The starting design is an 84-residue minibinder that rests two helices against a response regulator receiver protein from Shewanella.

Target sequence: MDKSKILIIDDDPVCTGVLLAILGDDYDVTTANSGSGGIDILSSQTPDLILLDITMPEVNGYQVLKFLQEDPSRIDIPVVVISTLVESSDQEFAIKLGADDYVNKPIMPNVIQEKLEKYLR

Starting design: SIYARKIIKAVKVVMRILRKVRDSNLSKEEKRRIVNRMERKMEKQYKFYEKWLKEEGLKDYLREFLALKKESRELFKKVKEELQ

Predicted structure:
């Protein structure tokens, strides 16, 4: 059985490393440490789900969401936003731009696994 | 518990990343900034891990986590001393 493909886009290598440790045994995980790096990967790969940090320098997560929305071949890929921000306005804005859900940092393994299972069935 | 095992693995990954930063070609100043940021973020993460392990009653995993947390703190201390 082929593992679901997860793309993680977050400029913090600790965050991507921790998520890889949590998810790497169960999923086929690819990481990008910048928004532009994530977009480059999306140009050649189609993940089954994207974990996306919003707060990144230069190309932020909202710009990545816009990129996804503008491409019919990628518009249906589930996007779960990972955020340190608990403000409802930030979460609502990500949803308006096409995110499917969100998870707060710090990442707990049970929480992130349950979110992924919701969208990867 | 599969989630407790993933917590243990995550602490080991952090230590691996820290060693890679220590051994990198970055300047001492860049290394200091990265290591200090890593330490702050991981101390916050460790509090959540420890609380969750206690709430779930996972005493053997908690003991293993606490040993790794101590090892992690000692590694951060040594790396910071090398970067002075």
């Amino acid at each position: 059985m082929d593992k679901s493909k997860i793309l993680i886009i977050d400029d913090d290598p600790v965050c991507t490393g921790v998520l890889l440790a949590i998810l790497g045994d169960d999923y086929d995980v690819t990481t990008a440490n910048s928004g532009s790096g994530g977009i480059d990967i999306l140009s050649s790969q189609t993940p089954d789900l994207i974990l996306l940090d919003i707060t990144m320098p230069e190309v932020n997560g909202y710009q990545v969401l816009k990129f996804l929305q503008e491409d019919p071949s990628r518009i249906d890929i589930p996007v779960v936003v990972i955020s340190t921000l608990v403000e409802s306005s930030d979460q609502e804005f990500a949803i308006k731009l096409g995110a499917d859900d969100y998870v707060n940092k710090p990442i707990m393994p049970n929480v992130i696994q349950e979110k992924l299972e919701k969208y990867l069935r | 518990s599969i989630y407790a095992r993933k917590i243990i693995k995550a602490v080991k990954v952090v230590m691996r990343i820290l060693r890679k930063v220590r051994d990198s070609n970055l300047s001492k100043e860049e290394k200091r900034r990265i290591v200090n940021r890593m330490e702050r973020k991981m101390e916050k993460q460790y509090k959540f891990y420890e609380k969750w392990l206690k709430e779930e009653g996972l005493k053997d995993y908690l003991r293993e986590f606490l040993a790794l947390k101590k090892e992690s703190r000692e590694l951060f201390k040594k790396v910071k001393e090398e970067l002075q």

On the binder's first helix, Tyr3, Lys6 and Ile7 gather around target Pro109, while Lys9, Ala10 and Val13 cover target Gly17, Val18 and Ala21. On the second, Met38 and Met42 meet target Val14, and Lys41 pairs with target Asp12. Binder Lys44, Gln45, Phe48, Tyr49 and Trp52 follow the target from Pro106 to Asn110.

All structures and outcomes here are computed rather than measured, with each change in binding reflecting how a model rates the variant's predicted interface.

## Candidate 1: position 52

Problem: Is it true that p.Trp52Leu would leave predicted binding unaffected?

Solution: No, predicted binding drops. On the second helix, Trp52 lies against target Met108 and Asn110. The leucine variant cannot be placed reliably, but its smaller side chain may cover too little of that surface. The starting design remains the running best.

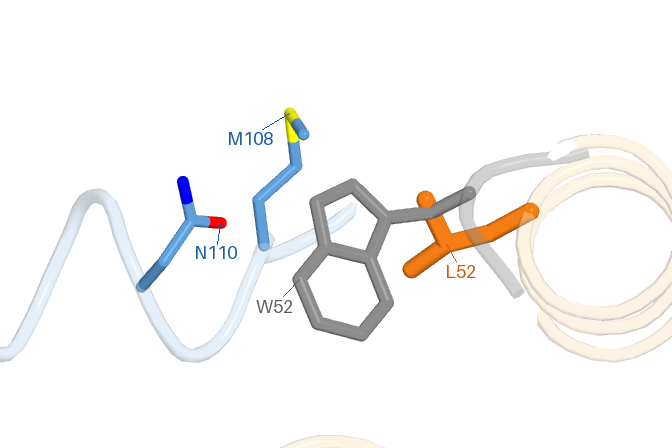
The p.Trp52Leu site, with the old side chain in gray, the new one in orange, and target Met108 and Asn110 in blue. In every panel, a dashed line is a polar contact in that particular model; the text goes by what most predictions agree on, which may be fewer bonds.

## Candidate 2: position 3

Problem: Is the p.Tyr3Arg variant expected to hold onto the target as well as before?

Solution: No, it is expected to hold far less well. Tyr3 rests against target Pro109, Asn110 and Gln113. The variant's placement is uncertain, though a flexible, charged arginine is plausibly a poor substitute for a flat ring against proline. Tyr3 stays.

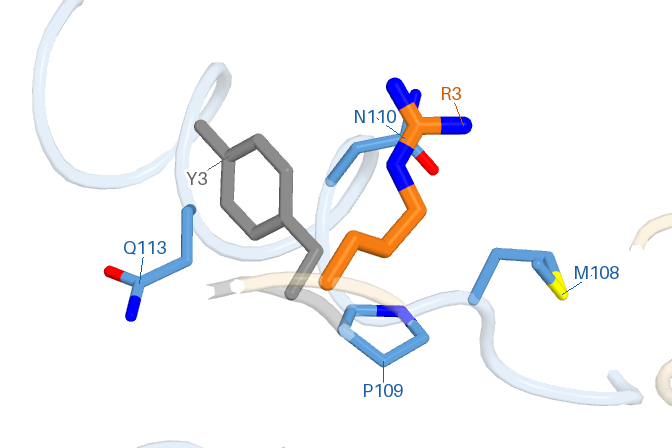
The p.Tyr3Arg mutation beside target Met108, Pro109, Asn110 and Gln113.

## Candidate 3: position 41

Problem: Is p.Lys41Leu a gain, a loss or neutral for predicted binding?

Solution: A loss. Lys41 touches target Asp12 and forms a salt bridge with it. No dependable arrangement emerges for the variant, but a wholly nonpolar side chain may be unwelcome beside this acidic loop. The mutation is dropped.

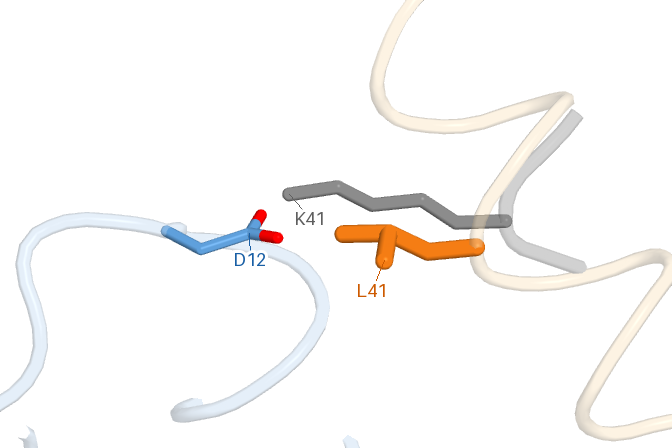
The p.Lys41Leu mutation beside target Asp12.

## Candidate 4: positions 6 and 52

Problem: How do p.Lys6Ile and p.Trp52Met together change binding?

Solution: They erode predicted binding. Lys6 touches target Ile22 and Pro109, hydrogen-bonds to the Ile22 backbone and pairs with target Asp26. Isoleucine can make neither polar link, and methionine lacks the broad ring of Trp52. With no trustworthy structure, the blame cannot be divided. Neither mutation is kept.

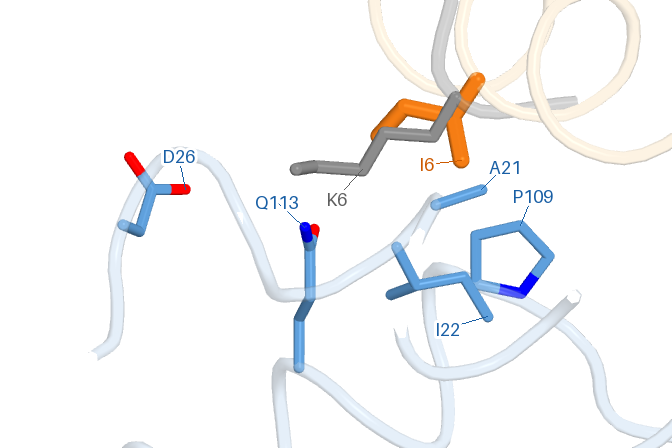
The p.Lys6Ile mutation among target Ala21, Ile22, Asp26, Pro109 and Gln113.

## Candidate 5: position 17

Problem: Is it true that p.Ile17Leu would leave predicted binding unaffected?

Solution: Yes, essentially unaffected. Both side chains only graze target Pro13, Val14 and Gly17 from the first helix, so exchanging such similar residues probably alters little. Ile17 stays.

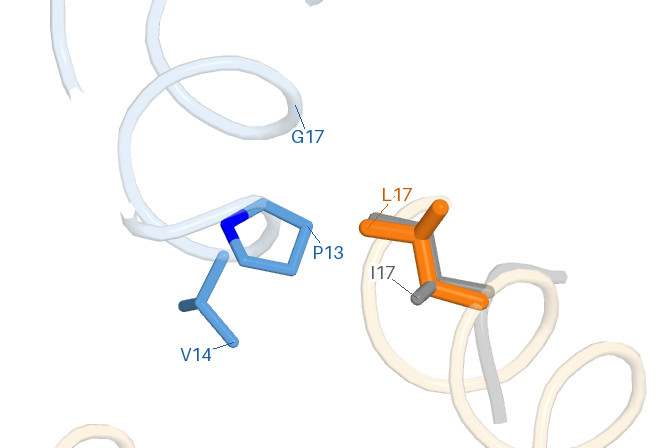
The p.Ile17Leu mutation near target Pro13, Val14 and Gly17.

## Candidate 6: positions 7 and 49

Problem: With p.Ile7Met and p.Tyr49Arg, does the binder still hold on as well?

Solution: No, its predicted hold is much weaker. Ile7 sits against target Pro109, and Tyr49 against target Met108. The variant has no reliable fit. Bringing a charge to this nonpolar patch may hurt, as may reshaping position 7, but the effects cannot be separated. Both are discarded.

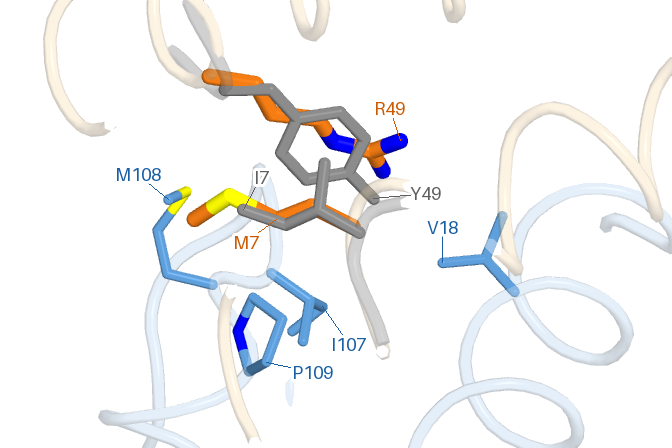
The p.Tyr49Arg and p.Ile7Met variant laid onto the earlier design's pose, with target Val18, Ile107, Met108 and Pro109.

## Candidate 7: positions 9 and 48

Problem: Does p.Lys9Tyr with p.Phe48Ala count as a gain, a loss or neutral?

Solution: A large predicted gain. Tyr9 still touches target Ala21 but gives up lysine's salt bridge to target Asp25. Ala48, like the phenylalanine before it, meets target Pro106. Elsewhere, binder Val14 and Lys41 now reach target Val14, and binder Arg37 reaches target Asp12. Removing a bulky ring may let the helices settle better, although this pair alone cannot assign credit. The variant becomes the running best.

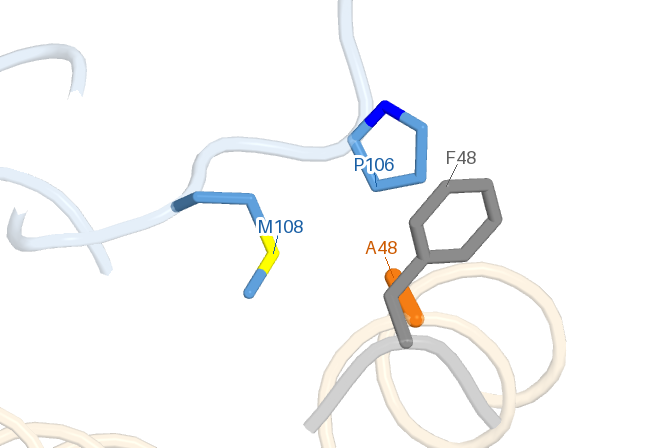
The p.Phe48Ala mutation beside target Pro106 and Met108.

## Candidate 8: position 41

Problem: Briefly, what does p.Lys41Glu do to binding?

Solution: It boosts predicted binding. Glu41 keeps lysine's contacts with target Asp12 and Val14 and adds target Cys15. A negative charge near that aspartate would ordinarily be unfavorable, but binder Arg37 now forms a salt bridge with target Asp12. Glutamate may help position this arginine, one helical turn away, in a way leucine could not. The mutation is carried forward.

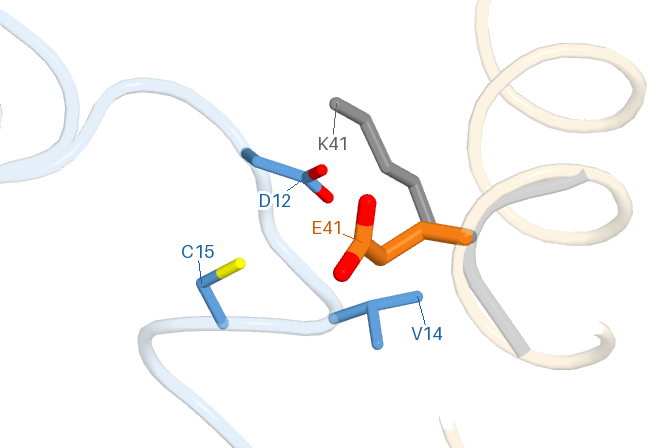
The p.Lys41Glu mutation with target Asp12, Val14 and Cys15.

## Candidate 9: position 37

Problem: Would p.Arg37Lys leave binding unaffected?

Solution: Yes, computed binding is about the same. Arg37 forms salt bridges with target Asp11 and Asp12. Lysine keeps the first bridge and still touches the second aspartate, suggesting that a positive charge here suffices without both bridges. The running best keeps Arg37.

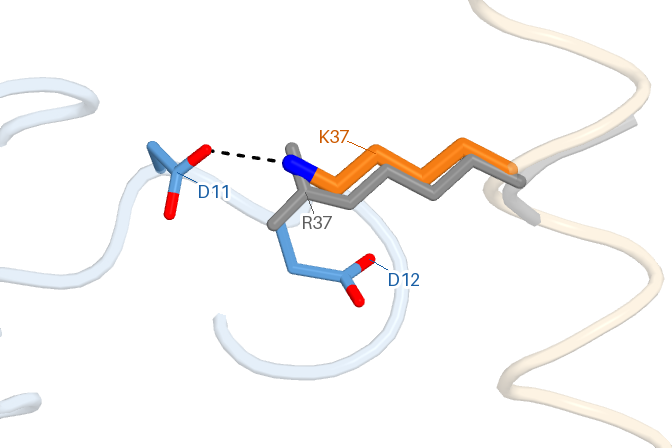
The p.Arg37Lys mutation facing target Asp11 and Asp12.

## Candidate 10: position 42

Problem: Does the p.Met42Val variant grip the target as well as the running best?

Solution: No, its modelled grip is far weaker. Either residue touches target Val14, but the surroundings change: binder Val14 loses target Val14, Arg37 loses its bridge to target Asp12, and Glu41 loses target Cys15. Short, branched valine may seat the second helix differently and disturb these contacts together. Met42 stays.

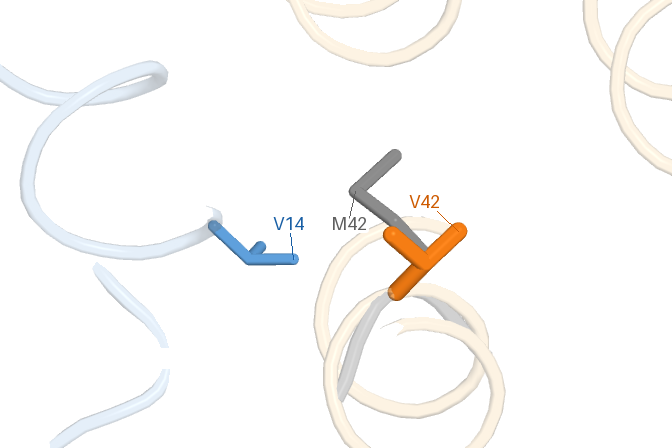
The p.Met42Val mutation beside target Val14.

## Candidate 11: position 49

Problem: Which label fits p.Tyr49Trp: gain, loss or neutral?

Solution: A gain in predicted binding. In the running best, Tyr49 lies against target Met108 and hydrogen-bonds to the backbone of target Ile107. Tryptophan preserves both interactions and also reaches target Val18. Its larger ring system probably buries more nonpolar surface while still supplying a hydrogen bond donor. Trp49 joins the running best.

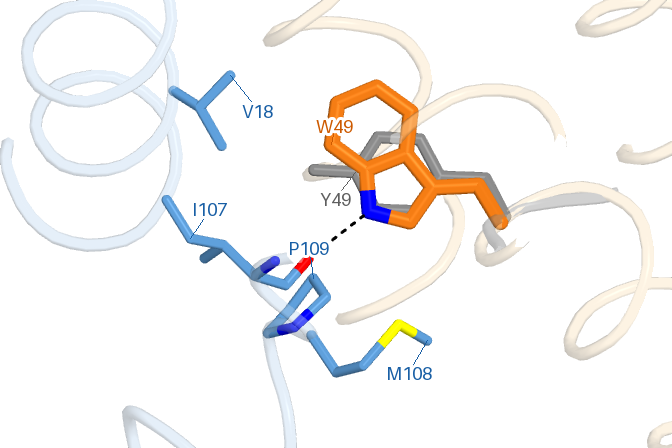
The p.Tyr49Trp mutation among target Val18, Ile107, Met108 and Pro109.

## Candidate 12: positions 3 and 42

Problem: In short, how does binding respond to p.Tyr3Gln with p.Met42Phe?

Solution: It is predicted to weaken. Gln3 retains target Pro109 and Asn110 and hydrogen-bonds to the latter's backbone, but loses target Gln113. Phe42 still meets target Val14, while Arg37 loses its bridge to target Asp12. The missing ring at position 3 or the added bulk at 42 could be responsible. Neither mutation is retained.

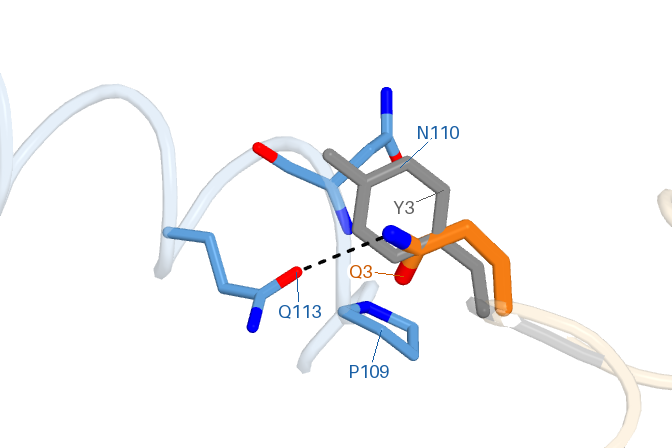
The p.Tyr3Gln mutation beside target Pro109, Asn110 and Gln113.

## Candidate 13: positions 10 and 37

Problem: Is it true that p.Ala10Thr and p.Arg37Tyr would leave binding unaffected?

Solution: No, predicted binding falls sharply. Thr10 adds target Ala21 to alanine's contact with target Val18. Tyr37 hydrogen-bonds to target Asp12, but both of arginine's salt bridges disappear. Binder Val14 also loses target Val14, Met38 loses target Pro13, and the charge of Glu41 no longer sits close to target Asp12. Lost charge pairing, crowding at position 10, or both may explain the fall. The running best stands.

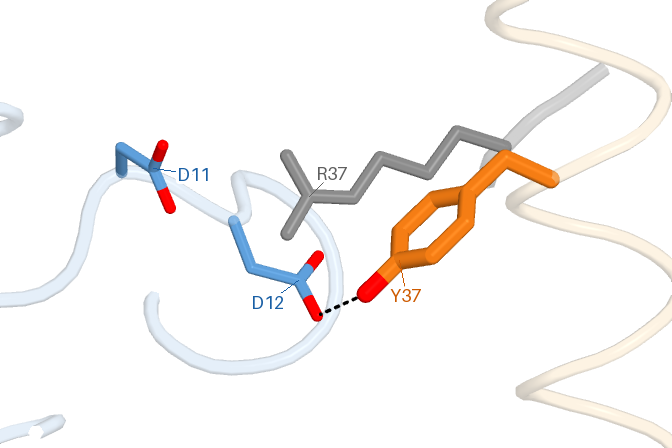
The p.Arg37Tyr mutation facing target Asp11 and Asp12.

## Candidate 14: positions 13 and 45

Problem: Does a variant with p.Val13Phe and p.Gln45Tyr hold on as well as before?

Solution: Yes, about as well in the prediction. Phe13 keeps target Gly17 and Ala21 and adds target Leu20. Tyr45 keeps target Pro106 and Ile107 and adds target Val14 and Val18, but forfeits glutamine's hydrogen bond to the Ile107 backbone. Binder Val14 loses target Val14, and target Asp12 loses its Arg37 bridge and Glu41 packing. The gains and losses appear to cancel, and neither mutation is adopted.

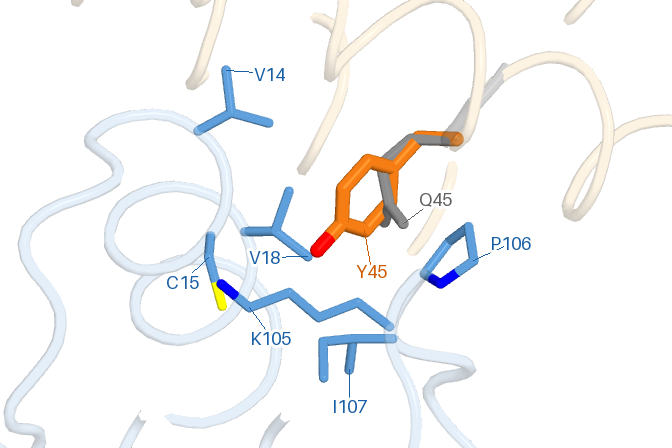
The p.Gln45Tyr mutation among target Val14, Cys15, Val18, Lys105, Pro106 and Ile107.

## Candidate 15: position 9

Problem: Is p.Tyr9Phe a gain, a loss or neutral for computed binding?

Solution: Neutral. Both rings rest on target Ala21, so the tyrosine hydroxyl seems to contribute little. Tyr9 stays.

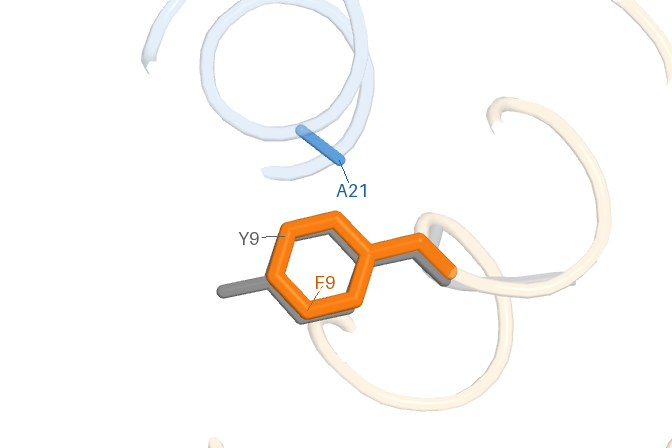
The p.Tyr9Phe mutation beside target Ala21.

## Candidate 16: position 9

Problem: How does p.Tyr9Lys change binding?

Solution: It leaves predicted binding much as it is. Restoring the original lysine preserves contact with target Ala21 and recovers the salt bridge to target Asp25, without evident benefit. This suggests that p.Phe48Ala drives the gain in candidate 7, although positions 41 and 49 now differ too. The running best retains Tyr9.

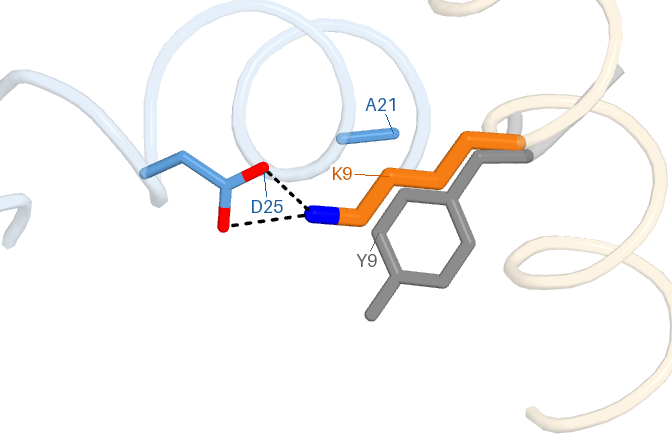
The p.Tyr9Lys mutation with target Ala21 and Asp25.

## Candidate 17: position 3

Problem: Would binding be unaffected by p.Tyr3Phe?

Solution: Yes, modelled binding is essentially unchanged. Phenylalanine meets target Pro109, Asn110 and Gln113 just as tyrosine does. Alongside the arginine and glutamine variants, this points to the ring as the useful feature, with the hydroxyl dispensable. Tyr3 remains.

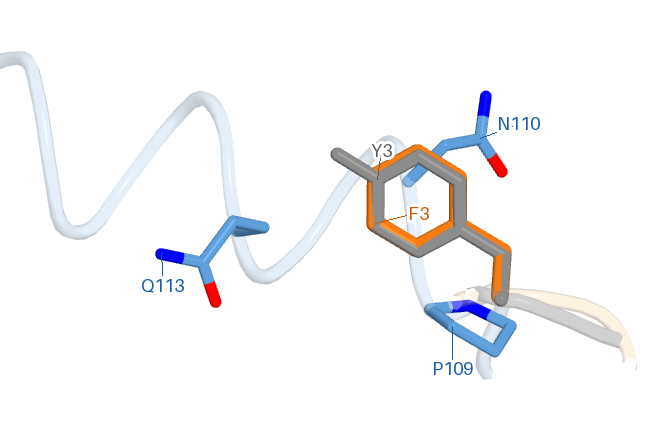
The p.Tyr3Phe mutation beside target Pro109, Asn110 and Gln113.

## Candidate 18: position 14

Problem: Does the binder still hold on as well with p.Val14Gln?

Solution: No, it is predicted to hold less well. Binder Val14 makes a nonpolar contact with target Val14. Glutamine still touches that residue, hydrogen-bonds to its backbone and reaches target Val18. However, Ala10 loses target Val18, and target Asp12 loses its Arg37 bridge and Glu41 packing. The longer, polar side chain seems to make its contacts at its neighbors' expense, and it is not kept.

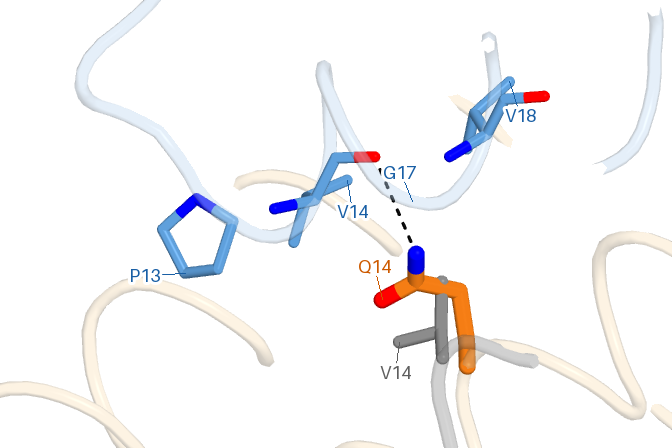
The p.Val14Gln mutation among target Pro13, Val14, Gly17 and Val18.

## The overall best design

The best design is candidate 11, which carries p.Lys9Tyr, p.Lys41Glu, p.Phe48Ala and p.Tyr49Trp. Its predicted binding is far better than the starting design's, and its interface is modelled with confidence.

Final design: SIYARKIIYAVKVVMRILRKVRDSNLSKEEKRRIVNRMEREMEKQYKAWEKWLKEEGLKDYLREFLALKKESRELFKKVKEELQ

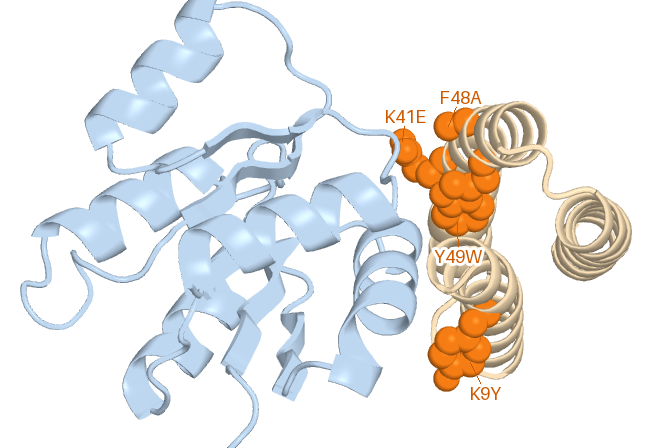
The whole final complex, with the target in pale blue, the binder in pale orange, and side chains that differ from the start as orange spheres.

## What this target wants

Along the target's stretch from Pro106 to Gln113, the predictions favor an aromatic ring at binder position 3 and tryptophans at 49 and 52. Trp49 and Gln45 both hydrogen-bond to the backbone of target Ile107. Small alanine appears preferable to phenylalanine at 48, though that mutation is never tested alone.

Around target Val14, the predictions favor nonpolar side chains of the appropriate shape, with valine at binder position 14 and methionine at 42. Beside target Asp11 and Asp12, they favor arginine or lysine at 37, accompanied by glutamate at 41. Binder positions 9 and 17 tolerate the substitutions tried.

The single changes to avoid are arginine at 3, glutamine at 14, leucine at 41 or 52, and valine at 42. Arginine at 49 and tyrosine at 37 are suspect, as are their partners, methionine at 7 and threonine at 10, but the evidence comes only from pairs. Overall, the predictions favor side chains that add contact while leaving the rest of both helices seated on the target.